# Reshaping an antibody interface against an ester cyclase

The target is an ester cyclase from Chloroflexota: MSTEDNKTLVRRWYEDFNQRNLTIVDELFTPDYVYHNPPTTLHGREEFKQFLSLYLTAFPDARFTVEGELAEGDLVASRSTLGGTHQGEFMGIPPTGKPVTVTGIAIDRIVDGKFVEGWLNFDALGMLQQLGVLPAPE

The starting antibody Fv: VH: EVQLVQSGAEVKKPGASVKVSCKASGYTFTDYNLHWVRQAPGQGLEWIGGINPGNGQAVYRRKFQGRVTMTADTSTSTVYMELSSLRSEDTAVYYCARNPFLPSGAVWGQGTLVTVSS VL: DVQVTQSPSSLSASVGDRVTITCRSSQSSYDIFGFILLSWYLHKPGKAPQLLIYEASNRASGVPDRFSGSGSGTDFTLTISSLQPEDFATYYCMQRHFTRLTFGQGTKVEIK

Folding the sequences together gives this model.
Amino acid sequence: MSTEDNKTLVRRWYEDFNQRNLTIVDELFTPDYVYHNPPTTLHGREEFKQFLSLYLTAFPDARFTVEGELAEGDLVASRSTLGGTHQGEFMGIPPTGKPVTVTGIAIDRIVDGKFVEGWLNFDALGMLQQLGVLPAPE
Amino acid sequence: EVQLVQSGAEVKKPGASVKVSCKASGYTFTDYNLHWVRQAPGQGLEWIGGINPGNGQAVYRRKFQGRVTMTADTSTSTVYMELSSLRSEDTAVYYCARNPFLPSGAVWGQGTLVTVSS
Amino acid sequence: DVQVTQSPSSLSASVGDRVTITCRSSQSSYDIFGFILLSWYLHKPGKAPQLLIYEASNRASGVPDRFSGSGSGTDFTLTISSLQPEDFATYYCMQRHFTRLTFGQGTKVEIK
């Protein structure tokens, strides 16, 4: 697999998410997929699907904008912005109605055209501040 | 103030269904998920499932999948739990609860005794 | 499925005793913001369950300061520093994993 093939696959993942074509998870993610979103780790494709469903219930209009991609070996790094409106309970926080916009970096490991492991670090503090759970700076 | 008021006690035969209601008041009904928890005699608390009343989506404990249905009626601010194919081991007090993991959200209904006997 | 195990299943103690209850989970549970998703409940016959401790160590409003929670990861402890007659009840830990809740099997505290 070329690094360009892997980058194309990751772009397809973001595009399908934005269109709510989540059947890509069944098609292109391995059953034992591992997703790292520290301090949380999801084990297995089914747990990852449950998390996606929880997130989309809370932010029905969630949308990624991919800002850039780098690839080396079997890894693709993506810098992205995730926007949405908080319209359902999320992690125990009742809906606030507030828009959120947070940035993040994900790394996806792709083996034989399949997602096998992923890492996300995102602006969790910024999200909590925008939701009004924590005070904004200043 | 926030209240969850449940329907009255039920007596059912094995194989029947029961539908327990939970009427919410004192807050915006669609803002909080509601959970159902039961306690059988001599047993501990057991989570059955939860529902988002804003969109009607429910998640059930695997043990109950296929036998339980949770629904919400936003016009009456009421959540329902229906348990089918009742067995004697389903005899329990059934509680509804709002966000039972946070003190600012945690509110419990008074409980509904469901008795399943021949 | 997440498994949550409490110890002991029951105990007898006298007024004024220090009581310790442990809770062990098969998985650590933190939300994506790093909050610990473990709570302690008190349940008495004929009453709804009462939240005592949230996020492992924080007392809920109105809970006496003789109740304290500690722990992280998979191992958690509820301590009653000086048992009072009104403290006879069954105590539960409860873990949240996403939208799912899991109760421990309970610890019955009987006062001699």

All structures and outcomes here are computed predictions, and none has been confirmed by experiment.

## The CDR3 loops and light-chain CDR1

The first trial is light-chain F98L, with each chain numbered sequentially. The original phenylalanine, in CDR3, rests against target L42, E47 and F51. The modelled interface improves greatly, and this design becomes the reference, the best so far, on which later replacements are built. Leucine keeps those partners and adds target Q50 and L54. A branched aliphatic side chain probably fits this surface between strand and helix more closely than a flat ring does.

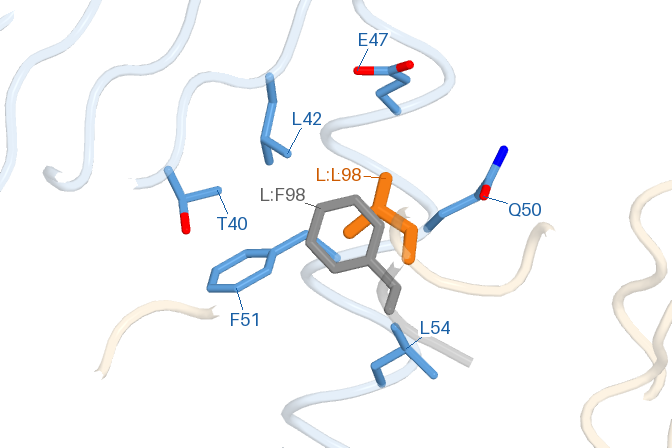
Light-chain F98L, with the old side chain in gray, the new one in orange, and target residues including L42, E47, F51 and L54 in blue. Throughout, dashed lines are the polar contacts of just the one model drawn; the text goes by what most predictions agree on, which may be fewer bonds.

Next comes heavy-chain L102Y, at a CDR3 leucine that touches target G92. The replacement is expected to enhance affinity and joins the reference. Tyrosine reaches target M91 as well as G92, suggesting that its broad ring covers this loop more fully.

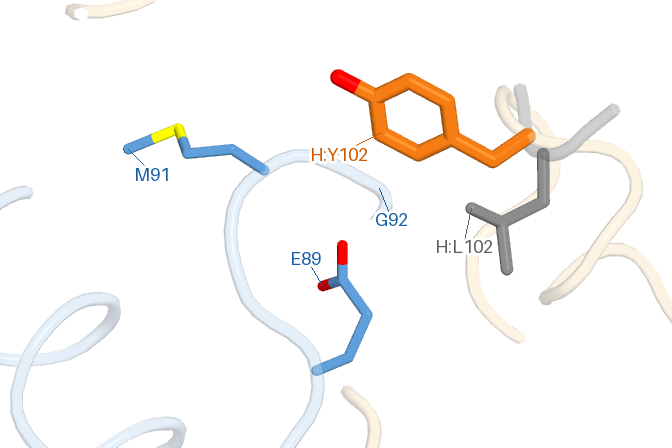
Heavy-chain L102Y beside target E89, M91 and G92.

Light-chain Y30K changes a CDR1 tyrosine that lies against target P39 and hydrogen-bonds to T40 through its backbone. It is predicted to be tolerated, without a gain, so the reference keeps tyrosine. Lysine makes the same contacts. The backbone bond needs no particular side chain, and lysine's methylene groups can plausibly stand in for the ring.

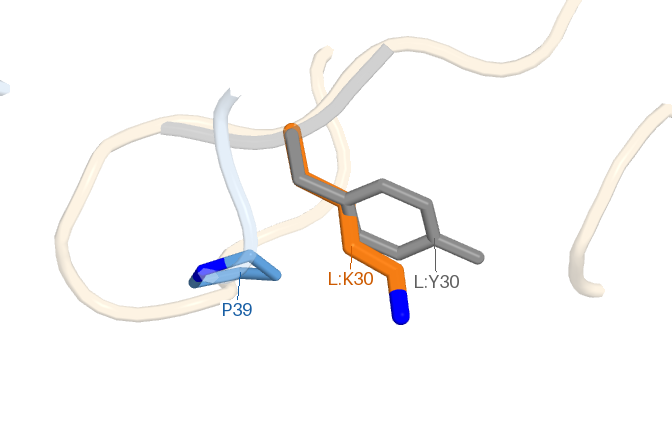
Light-chain Y30K next to target P39.

In light-chain CDR3, H97R replaces a histidine that touches and hydrogen-bonds to target E47. The result is inferior by the score and is set aside. Arginine forms a salt bridge with target E47 and a hydrogen bond to the T41 backbone. Elsewhere, contacts around target E89 rearrange, with heavy-chain D31 losing its backbone bond and heavy-chain N33 gaining one. That shift may offset an attractive local charge pair.

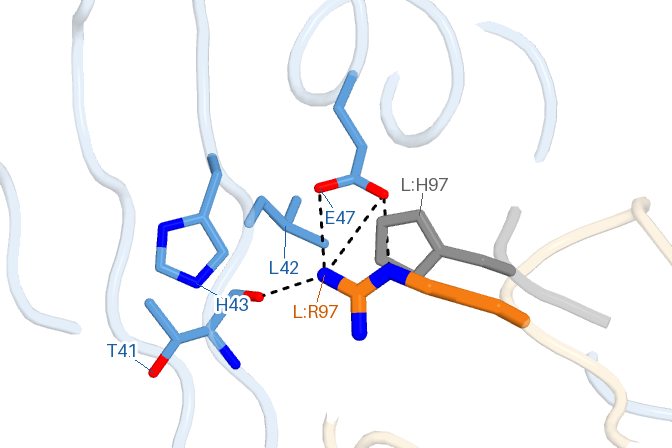
Light-chain H97R with target T41, L42, H43 and E47.

## Along the target helix

Heavy-chain N52S + light-chain T99L alters two residues facing the same helix. The asparagine, in CDR2, hydrogen-bonds to target S53 and T57, while the threonine, in CDR3, only grazes target Q50 and L54. Together the replacements are predicted to be advantageous, and both are carried forward. Serine gives up the asparagine's bonds, while the new leucine bonds to target Q50 through its backbone. The loops may sit better against the helix, but neither replacement can be credited alone.

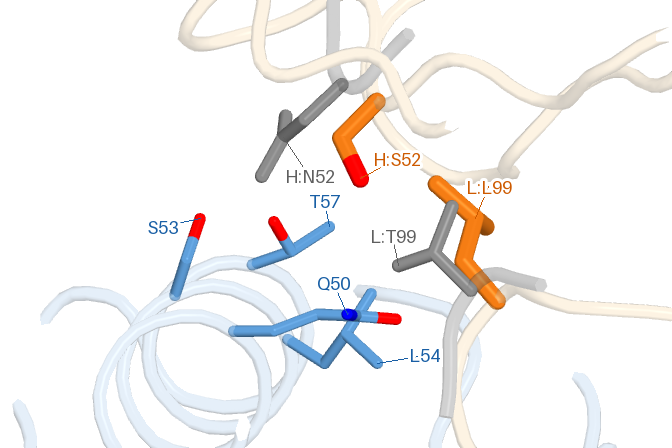
Heavy-chain N52S + light-chain T99L facing target Q50, S53, L54 and T57.

The following trial is heavy-chain Q57F + light-chain H97R. The CDR2 glutamine contacts target Q50 and hydrogen-bonds to S53, and the histidine still bonds to target E47. This pair is superior by the score and becomes the reference. Phenylalanine spreads across target K49, Q50 and S53, arginine makes the same bonds as before, and heavy-chain S52 gains a hydrogen bond to target S53. Since arginine alone was unfavorable, it is tempting to credit the ring. However, Q57F is not tested alone, and the reference has changed since that earlier trial.

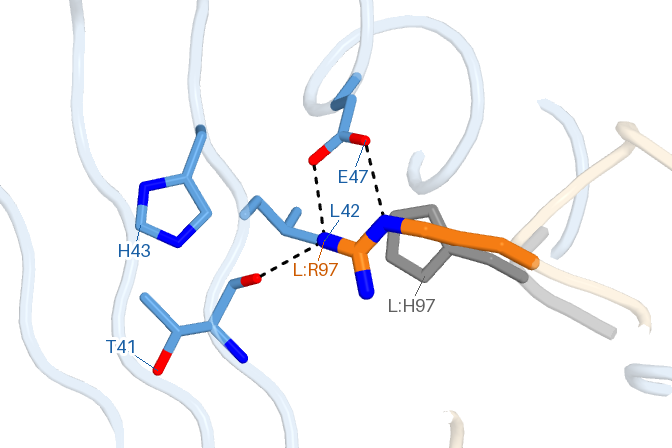
Light-chain H97R, one member of the pair, near target T41, L42, H43 and E47.

Heavy-chain F57L + light-chain R97W revisits both sites, replacing the ring on target K49, Q50 and S53 and the arginine bonded to target T41 and E47. The score is essentially unchanged, and the reference stands. Leucine loses target K49, while tryptophan lies against target T40, L42 and E47 and hydrogen-bonds to the glutamate. Its wider contact may compensate for the missing salt bridge.

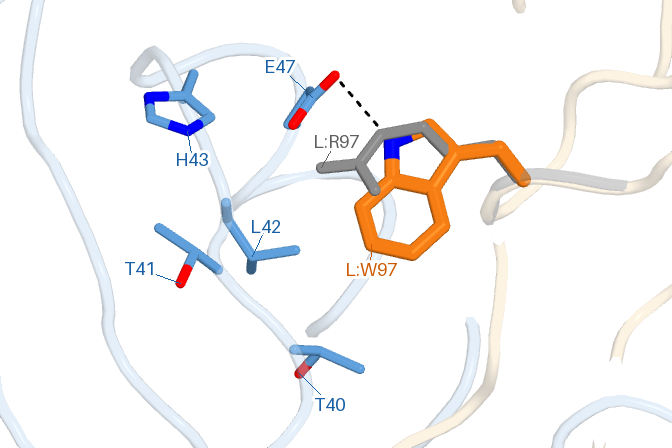
Light-chain R97W among target T40, L42 and E47.

## The target loop around E89 and the surface around E47

Heavy-chain N99P + light-chain L99S involves both CDR3 loops. The asparagine touches target E89 and G92 and hydrogen-bonds to the G92 backbone. The leucine contacts target L54 and makes its backbone bond to Q50. The modelled interface deteriorates sharply, and the pair is dropped. Proline finds no stable contact, serine keeps target L54 but loses the Q50 bond, and heavy-chain CDR1 loses contacts with target G88 and E89. Proline cannot donate a hydrogen bond and may distort its loop, though serine could share the blame.

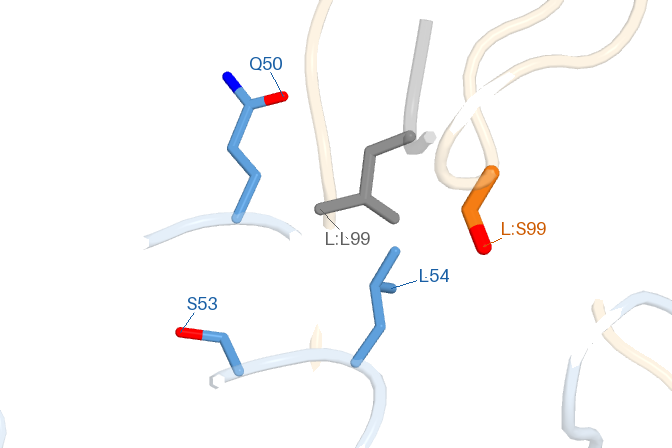
Light-chain L99S alongside target Q50, S53 and L54.

Heavy-chain Y32I replaces a CDR1 tyrosine spanning target E89 and P95. It is expected to reduce affinity, so tyrosine stays. Isoleucine retains only target E89, and neighboring heavy-chain N33 loses its hydrogen bond to target T57. The shorter side chain apparently cannot reach the proline, a common partner for aromatic rings.

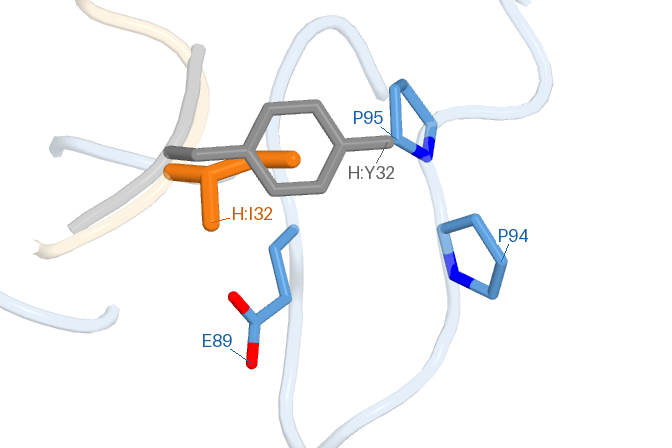
Heavy-chain Y32I with target E89, P94 and P95.

With light-chain R97N, the residue replaced is the arginine that bonds to target E47 and the T41 backbone. This is expected to hurt and is not kept. Asparagine only brushes target E47 and Q50. Histidine, arginine and tryptophan all engage that glutamate, so asparagine is probably too short to do the same.

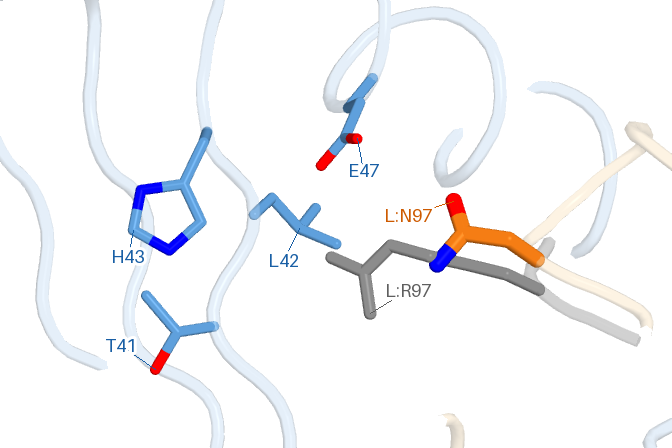
Light-chain R97N opposite target T41, L42, H43 and E47.

One position along, light-chain L98R changes the leucine nestled among target L42, E47, Q50, F51 and L54. It is predicted to be severely damaging, and leucine remains. Arginine gains a salt bridge to target E47 and still touches L42, F51 and L54, but it loses Q50, and hydrogen bonds disappear elsewhere. Fitting a long, charged side chain among hydrophobic neighbors likely costs more than the salt bridge returns.

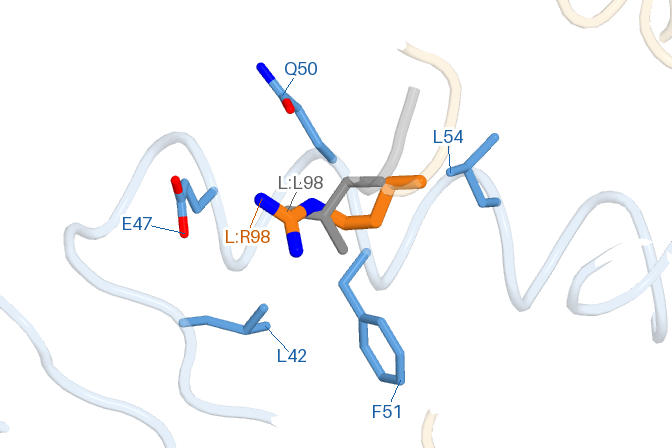
Light-chain L98R amid target L42, E47, Q50, F51 and L54.

## The heavy-chain loops and light-chain CDR1

In heavy-chain F57L + Y102I, the phenylalanine starts on target K49, Q50 and S53, and the tyrosine on target G92 and P94. The pair is predicted to be tolerated but does not displace the reference. Leucine again keeps target Q50 and S53, while isoleucine touches target E89 and G92. Neither ring seems essential in this setting, although opposing effects could be cancelling.

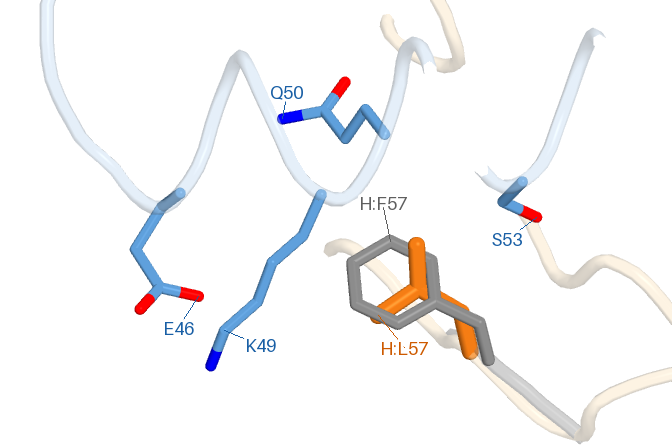
Heavy-chain F57L beside target E46, K49, Q50 and S53.

Heavy-chain G105P + light-chain D31F replaces a CDR3 glycine that skims target P94 and a CDR1 aspartate whose backbone bonds to target T40. The design is far inferior by the score and is discarded. Phenylalanine contacts target T40, F51 and M91, but the backbone bond is gone. Proline has no lasting contact, and heavy-chain N33 loses its bonds to target T57 and E89. Either a stiffened loop or the added bulk could be shifting the antibody, and this trial cannot separate the two.

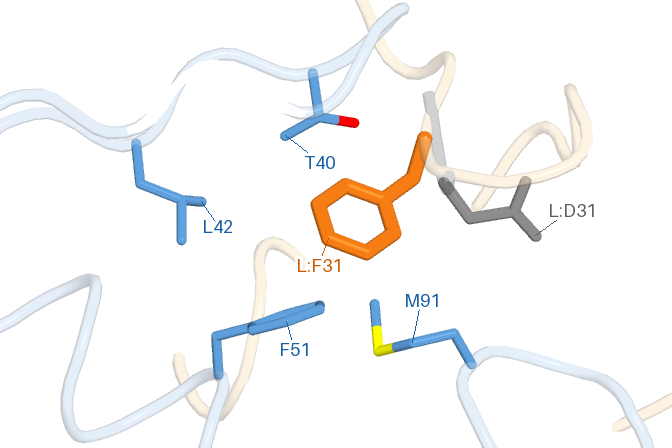
Light-chain D31F with target T40, L42, F51 and M91.

Heavy-chain D31T changes the other chain's CDR1 aspartate, which touches target G88 and shares a backbone-to-backbone hydrogen bond with E89. The modelled interface holds about level, leaving the reference in place. Threonine preserves both contacts and adds target Q87, while heavy-chain CDR3 gains some contacts and loses others. The aspartate's charge appears dispensable.

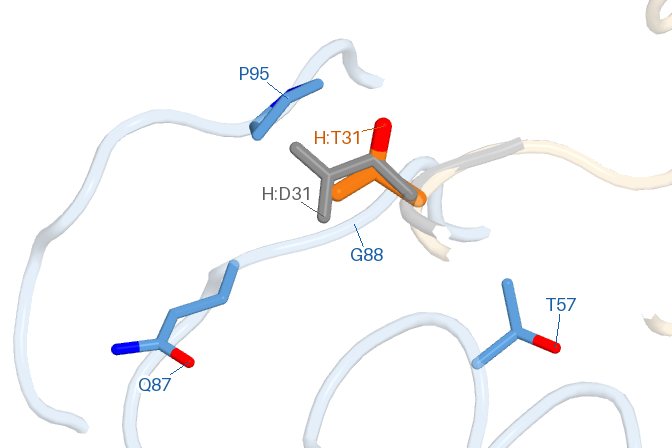
Heavy-chain D31T near target T57, Q87, G88 and P95.

Heavy-chain D31Q puts a longer side chain in place of that same aspartate on target G88 and E89. It is expected neither to help nor to hurt, and is not adopted. Glutamine keeps the existing contacts, bonds to the target Q87 backbone and reaches P95. All three residues tried here share the backbone bond to target E89, which may explain why the side chain matters so little.

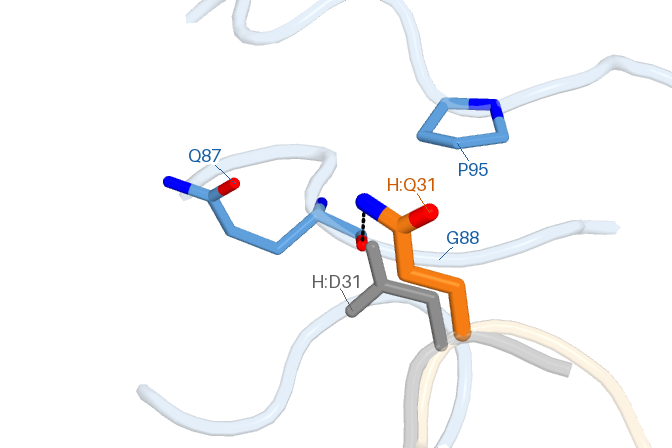
Heavy-chain D31Q next to target Q87, G88 and P95.

## The whole interface

The best design combines heavy-chain N52S + Q57F + L102Y with light-chain H97R + F98L + T99L. It is far superior to the start by the score, and its interface is predicted with confidence.

Its sequence: VH: EVQLVQSGAEVKKPGASVKVSCKASGYTFTDYNLHWVRQAPGQGLEWIGGISPGNGFAVYRRKFQGRVTMTADTSTSTVYMELSSLRSEDTAVYYCARNPFYPSGAVWGQGTLVTVSS VL: DVQVTQSPSSLSASVGDRVTITCRSSQSSYDIFGFILLSWYLHKPGKAPQLLIYEASNRASGVPDRFSGSGSGTDFTLTISSLQPEDFATYYCMQRRLLRLTFGQGTKVEIK

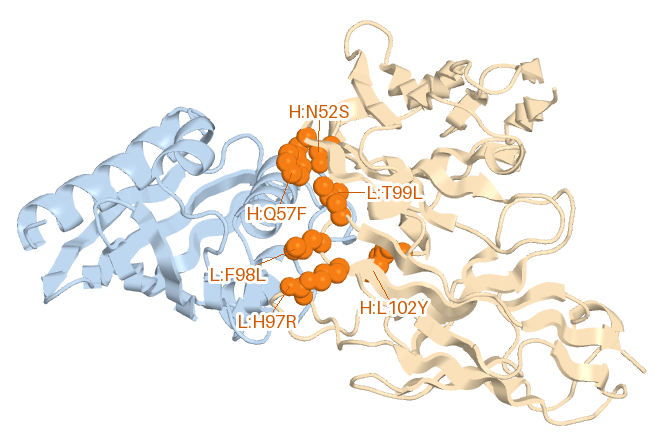
The final complex, with the target in pale blue, the antibody in pale orange and the side chains that differ from the start as orange spheres.

The predictions most clearly favor a compact hydrophobic residue, leucine, at light-chain 98, against target L42, F51 and L54. Light-chain 97 is best served by a side chain that can reach and bond to target E47. Along the helix, heavy-chain S52 and light-chain L99 are favored as a pair, and heavy-chain 57 accommodates phenylalanine or leucine in the combinations tried. Light-chain I32 and F33 cover a largely hydrophobic patch including target F90, M91, F122 and L128, although no trial varies them.

On the target loop from E89 to P95, the predictions favor tyrosine at heavy-chain 32 and a sizeable side chain at heavy-chain 102, where tyrosine outscores leucine. Light-chain 30 and heavy-chain 31 bond through their backbones and allow more freedom.

The models argue against arginine at light-chain 98 and against the shorter side chains tried at light-chain 97 and heavy-chain 32. They also disfavor both pairs that put proline into heavy-chain CDR3. A new salt bridge or extra contact is not enough on this target, and should be weighed against what the rest of the modelled interface gives up.